# Nanobody variants against a Poribacteria protein

The target is the gamma-butyrobetaine hydroxylase-like N-terminal domain-containing protein from a Poribacteria bacterium.

Target sequence: MNEYQPVEIRRLSNSLFIQWKDGIESECTYRILRQNCPCARCDALRIEKNPLQILPSEEYWEELQIVNIQKVGKYAIRIQWSDGHKTGIYTYDFLRELIEL

Starting nanobody, numbered sequentially rather than by an antibody scheme: QLQLQESGPGLVKPSETLSLTCTVSGGIIMSGVYYWSWIRQPPGKGLEWIGHIDFVVNTNYNPSLKNRVTISVDTSKNQFSLKLSSVTAADTAVYYCARTKRLTGEIDSRGQGTLVTVSS

Structure prediction before any mutation:
């Protein structure tokens, strides 16, 4: 059972703020969220360890924003990013783990 | 506590399909933290990763086995499964299902294992 439930999710200038039902508040940078996107393509790229992969510039990360957040059932959100990426489904337990990184 | 239990035939004939099911109890498959993985250990050898599946049915397979492996999930039964086609004696091994961490790759929990022998 996914124990973590958000009561509020807010987009800040470069991070996602989450207030949890258990009273914890947390903040995860867009860079960490995007680098750890759990979608199939992002997973495959991380697992393949392609040395020819082009790495984004610091300006890319500074400009990255969340365009939209959609709830998925009672257990996750889907994030649409300003770079056009929109396929990642972040479960609440995964979001909680990312913040503790 | 999370428990994983492998089930399936212990004897498979050459050229047929090896089919195993992992039943998960004490936890649910709907988590973005984990992969649900199949690993095997041939006699006298180390562990070999076969592949994994996540809660949205994304799969990744060991390239050496890729053309013969299918991993699937049935969330209603809290089970995930392995099919390995066209088996030979080289596929004789102890097969484990496991829960592994997405961020680190570490085995978080593993079943007891089941020996599958490929023999005439």
């Amino acid at each position: 059972m996914n124990e973590y439930q958000p009561v509020e999710i807010r987009r800040l200038s470069n991070s996602l703020f989450i207030q949890w039902k258990d009273g914890i508040e947390s903040e995860c940078t867009y860079r960490i969220l995007r680098q750890n996107c759990p979608c199939a393509r992002c997973d495959a790229l991380r697992i393949e360890k392609n040395p020819l992969q082009i790495l984004p510039s610091e300006e890319y990360w500074e400009e990255l924003q969340i365009v939209n957040i959609q709830k998925v059932g009672k257990y996750a959100i889907r994030i649409q990013w300003s770079d056009g990426h929109k396929t990642g489904i972040y479960t609440y337990d995964f979001l909680r783990e990312l913040i503790e990184l | 506590q999370l428990q994983l239990q492998e089930s399936g035939p212990g004897l498979v004939k050459p050229s047929e399909t090896l089919s195993l099911t992992c039943t998960v109890s004490g936890g649910i498959i709907m988590s973005g933290v984990y992969y649900w993985s199949w690993i095997r250990q041939p006699p006298g050898k180390g562990l070999e990763w076969i592949g994994h599946i996540d809660f949205v049915v994304n799969t990744n397979y060991n390239p050496s086995l890729k053309n013969r492996v299918t991993i699937s999930v049935d969330t209603s039964k809290n089970q995930f499964s392995l099919k390995l086609s066209s088996v030979t004696a080289a596929d004789t091994a102890v097969y484990y299902c496991a829960r592994t961490k997405r961020l680190t790759g570490e085995i978080d929990s593993r079943g007891q294992g089941t020996l599958v022998t490929v023999s005439s």

Every structure and effect here is a computed prediction, with no lab measurement behind it.

## G105R

The first change, G105R, replaces a CDR3 glycine that has no consistent target contact. Per the model, it probably does not alter affinity. Arg105 lies against target Ile47 but also near positively charged Lys49, so repulsion may offset the added packing. The starting design remains the incumbent.

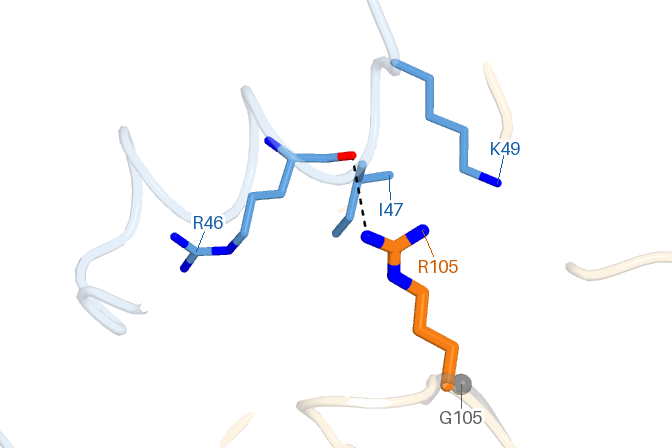
G105R near target Arg46, Ile47 and Lys49, with the old side chain gray, the new one orange and target residues blue. The close-ups each come from a single predicted structure, whose polar contacts are dashed; the discussion ignores those that don't recur across predictions.

## Y35F and G105R

This variant pairs G105R with Y35F in CDR1, where Tyr35 touches and hydrogen-bonds to target Asp43. Its predicted association is favored over the incumbent's, and both changes carry forward.

Phe35 still touches Asp43, which now hydrogen-bonds to binder His52 and Asn60. Asp43 loses its salt bridge to binder Arg102 but also its unfavorable proximity to binder Asp54. Arg105 sits near target Arg46, a like charge. Since G105R alone is neutral, removing the hydroxyl appears decisive in this background, perhaps by freeing Asp43 for other partners.

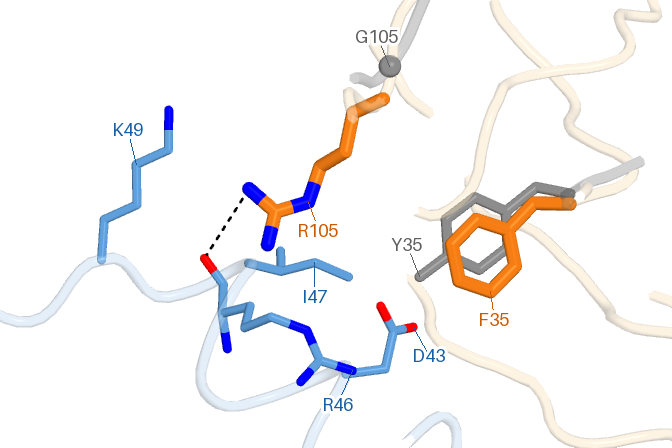
Y35F and G105R with target Asp43, Arg46, Ile47 and Lys49.

## V56I

Logged V56I, at a CDR2 valine that only grazes target Ile89. Predicted affinity: improved. Ile56 rests against target Tyr75 and Ile89, suggesting that its extra carbon helps it reach this hydrophobic patch. The change is kept.

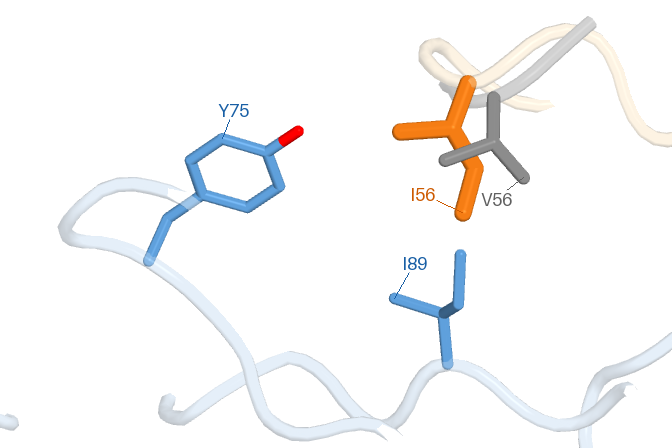
V56I with target Tyr75 and Ile89.

## F35N

F35N replaces the CDR1 ring lying against target Asp43 with a small amide. Per the model, this probably lowers affinity sharply. No reliable bound arrangement emerges, though the ring's bulk is plausibly what is missed. Phe35 stays.

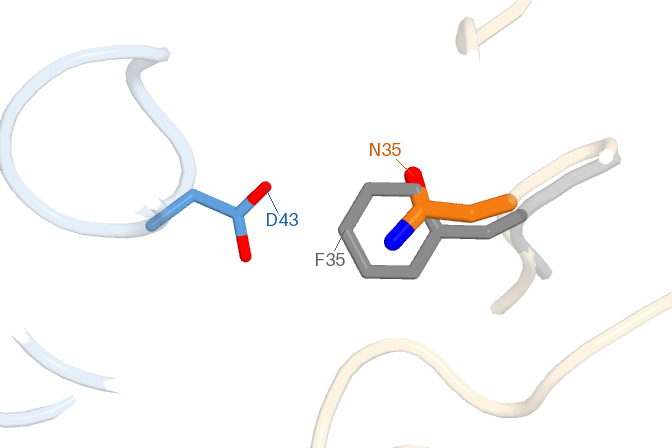
F35N with target Asp43.

## R102M

R102M alters the CDR3 arginine that contacts target Pro38 and Phe94 and hydrogen-bonds to the Pro38 backbone. Predicted association is strongly disfavored relative to the incumbent. The model cannot place this variant with confidence. Methionine is long but cannot donate that hydrogen bond, which may explain the loss. Arg102 stays.

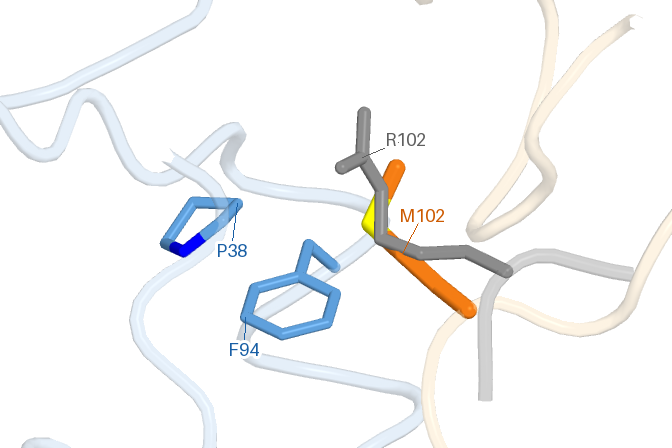
R102M with target Pro38 and Phe94.

## V33I

Logged V33I, where CDR1 meets target Asp93, Phe94 and Glu97. Predicted affinity: improved. Ile33 touches the same helical residues, so the contacts offer no clear explanation. This variant becomes the incumbent.

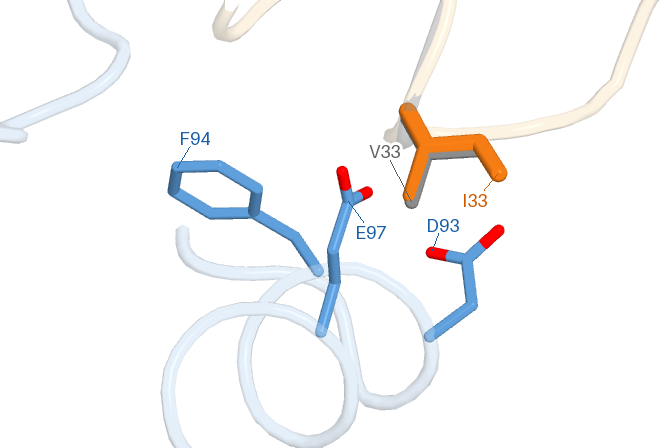
V33I with target Asp93, Phe94 and Glu97.

## T59Q

T59Q changes a CDR2 threonine that only brushes target Ala40. Per the model, it probably boosts affinity. Gln59 is just as peripheral, leaving the gain unexplained. The change carries forward.

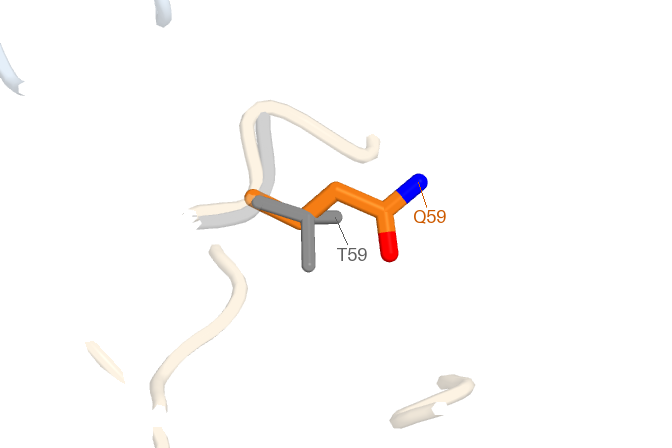
T59Q, with no target residue close enough to draw.

## I33V

I33V restores valine where CDR1 Ile33 meets target Asp93, Phe94 and Glu97. Predicted association is on par with the incumbent. Val33 keeps those contacts, and binder Phe55 picks up target Met1. Ile33 stays, but this neutral reversal casts doubt on its earlier advantage.

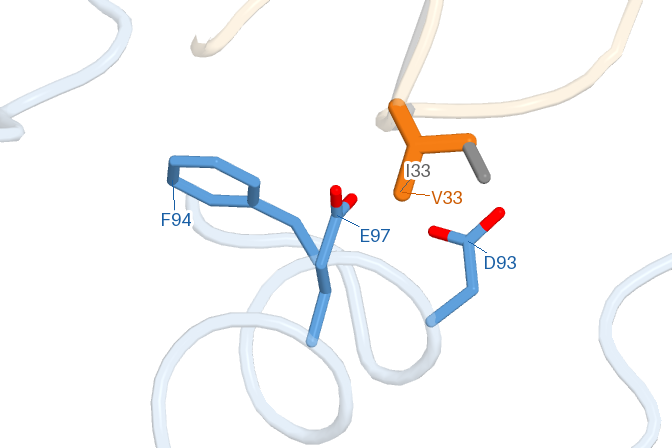
I33V with target Asp93, Phe94 and Glu97.

## F35Y

Logged F35Y, returning the hydroxyl to the CDR1 ring beside target Asp43. Predicted affinity: worsened. Tyr35 hydrogen-bonds to Asp43 again, but that bond may not repay the cost of stripping water from the hydroxyl and fitting it among the other Asp43 partners. Phe35 is retained.

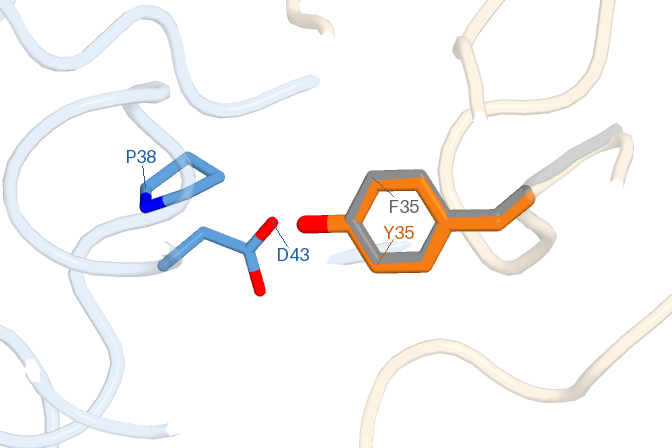
F35Y with target Pro38 and Asp43.

## M30I

M30I swaps the CDR1 methionine touching target Met1 for a branched side chain. Per the model, affinity is probably unaltered. Ile30 holds the same contact, and binder Phe55 also reaches Met1. Either hydrophobic residue seems adequate, and the incumbent stands.

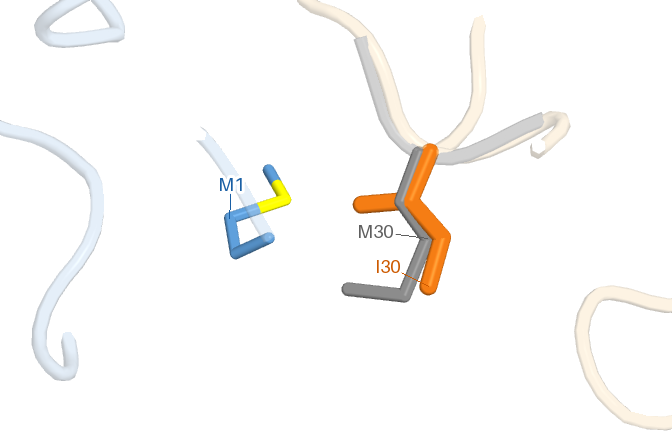
M30I with target Met1.

## L103P

L103P replaces the CDR3 leucine nestled among target Asn36, Phe94, Glu97, Leu98 and Leu101. For this binder, modelled association is heavily disfavored. Its placement is uncertain, but proline likely underfills this largely hydrophobic site and may distort the loop. Leu103 stays.

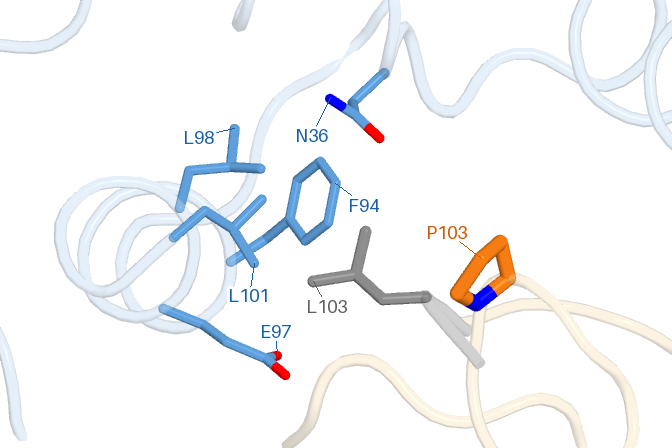
L103P laid onto the incumbent's pose, with target Asn36, Phe94, Glu97, Leu98 and Leu101.

## N60H

Logged N60H in CDR2, where Asn60 hydrogen-bonds to target Asp43 and the Ala40 backbone while touching Ala44 and Ile47. Predicted affinity: much worse. His60 keeps the packing but makes neither hydrogen bond, probably because its ring cannot match the amide's geometry. The change is dropped.

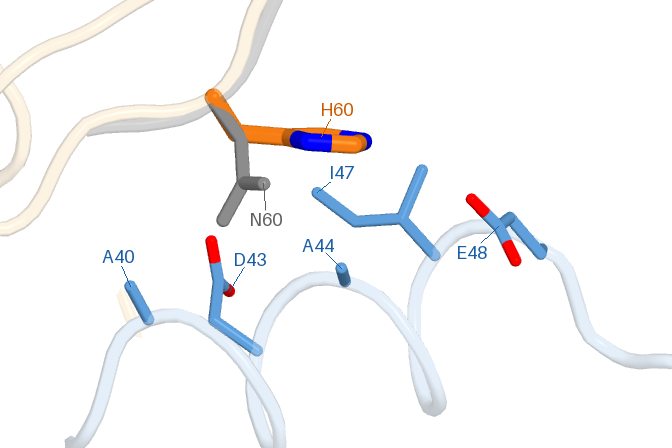
N60H with target Ala40, Asp43, Ala44, Ile47 and Glu48.

## G32F

G32F adds a ring at CDR1 Gly32, whose backbone hydrogen-bonds to target Asp93. Per the model, affinity probably falls steeply. No dependable complex is predicted. So close a backbone approach may leave no room for a large side chain, and Gly32 stays.

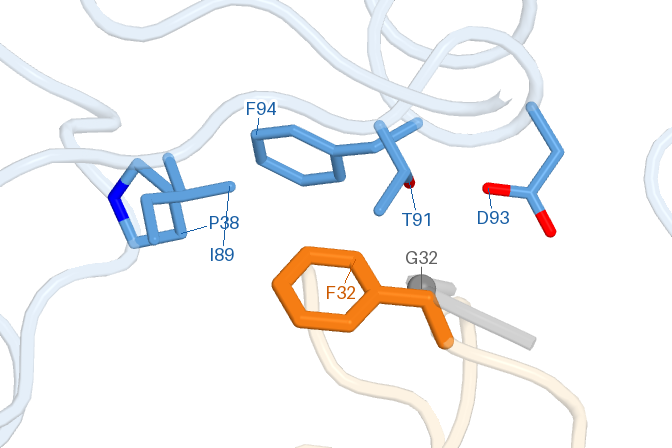
G32F with target Pro38, Ile89, Thr91, Asp93 and Phe94.

## F55R and R105K

This variant combines F55R and R105K. In CDR2, Phe55 leans on target Tyr75 and Thr91, while in CDR3, Arg105 forms a salt bridge with target Asp43 near Arg46. Predicted association is strongly disfavored relative to the incumbent, and the binding geometry is unresolved. Lost aromatic packing or an altered salt bridge could be responsible, but the effects cannot be separated. Neither change is kept.

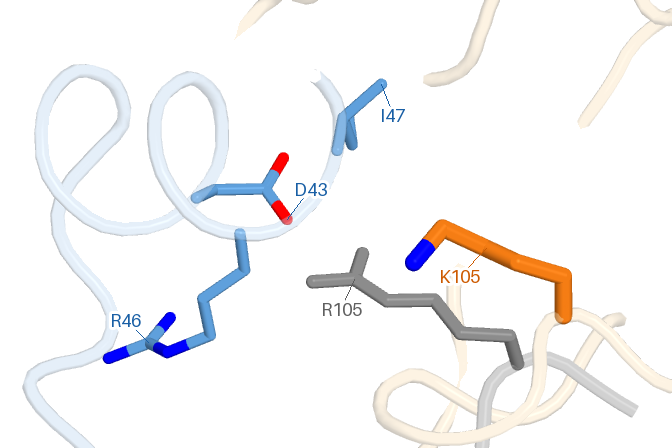
R105K laid onto the incumbent's pose, with target Asp43, Arg46 and Ile47.

## S31Y

Logged S31Y, at the CDR1 serine that hydrogen-bonds to target Asp93. Expected affinity: greatly worsened. The model finds no convincing fit. Tyrosine carries its hydroxyl much farther out and may crowd the surface. Ser31 stays.

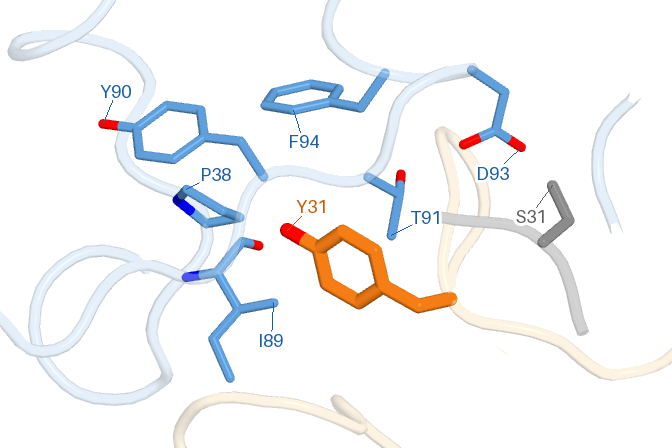
S31Y laid onto the incumbent's pose, with target Pro38, Ile89, Tyr90, Thr91, Asp93 and Phe94.

## R105T

R105T removes the CDR3 arginine paired with target Asp43. Per the model, this probably lowers affinity by a wide margin. Thr105 makes no lasting target contact, and binder His52 and Asn60 lose their hydrogen bonds to Asp43, although binder Arg102 gains a salt bridge to it. Arg105 is kept. It offers no advantage over glycine in the starting design, so its value may depend on the polar network seen with Phe35.

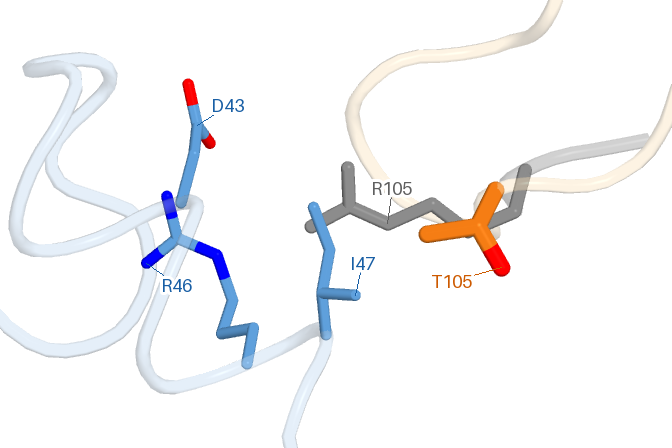
R105T with target Asp43, Arg46 and Ile47.

## L103E

L103E puts a carboxylate where CDR3 Leu103 meets target Asn36, Phe94, Glu97, Leu98 and Leu101. Computed association is far less favorable than the incumbent's. No trustworthy pose results, but burying a negative charge among hydrophobic residues and beside Glu97 is likely costly. Leu103 stays.

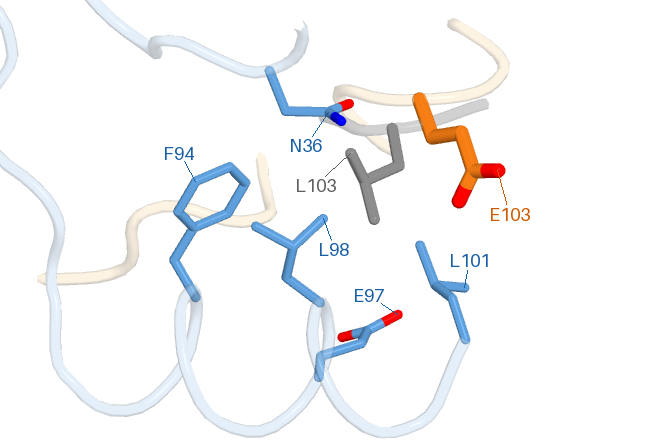
L103E with target Asn36, Phe94, Glu97, Leu98 and Leu101.

## N60V

Logged N60V, replacing the CDR2 amide that hydrogen-bonds to target Ala40 and Asp43. Predicted affinity: much worse. Val60 touches Ala40, Asp43 and Ala44 without either bond. As with histidine, packing alone appears insufficient, and the incumbent stands.

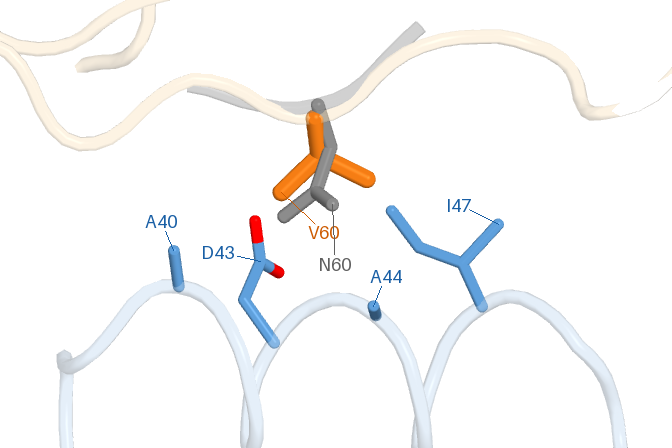
N60V with target Ala40, Asp43, Ala44 and Ile47.

## Final design

The best variant carries V33I, Y35F, V56I, T59Q and G105R. Its predicted binding is far better than the starting design's, and its interface is modelled with confidence.

Final sequence: QLQLQESGPGLVKPSETLSLTCTVSGGIIMSGIYFWSWIRQPPGKGLEWIGHIDFIVNQNYNPSLKNRVTISVDTSKNQFSLKLSSVTAADTAVYYCARTKRLTREIDSRGQGTLVTVSS

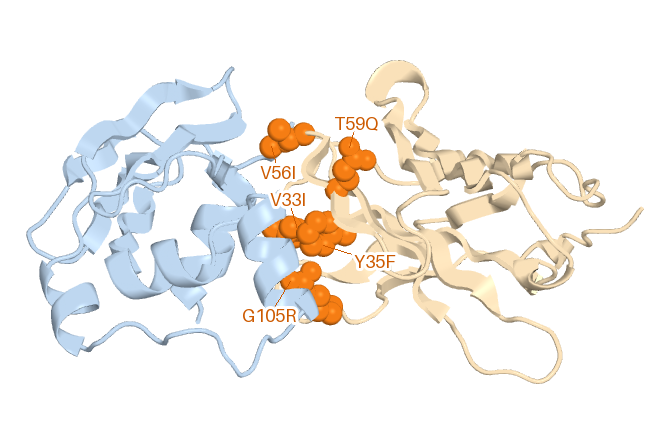
The final complex, with the target pale blue, the binder pale orange and side chains that differ from the start as orange spheres.

## What the predictions favor

Around target Asp43, the predictions favor a binder with phenylalanine at 35, ahead of tyrosine and far ahead of asparagine, while His52, Asn60 and Arg105 supply the polar partners. Nearby, they favor binder Arg102, which can donate a hydrogen bond to the target's Pro38 backbone.

The hydrophobic surfaces suit nonpolar side chains: binder Leu103 against target Phe94, Leu98 and Leu101, and binder Ile56 against target Ile89. Binder Phe55 covers target Tyr75, though its contribution is never isolated. Beside target Asp93, the small binder residues Ser31 and Gly32 are preferred to aromatics.

Binder position 30 accepts methionine or isoleucine, position 33 has at most an uncertain preference for isoleucine over valine, and Gln59 is favored for no evident reason. The predictions argue most strongly against bulk at 31 or 32, asparagine at 35, loss of the amide at 60, methionine at 102, proline or glutamate at 103, and threonine at 105.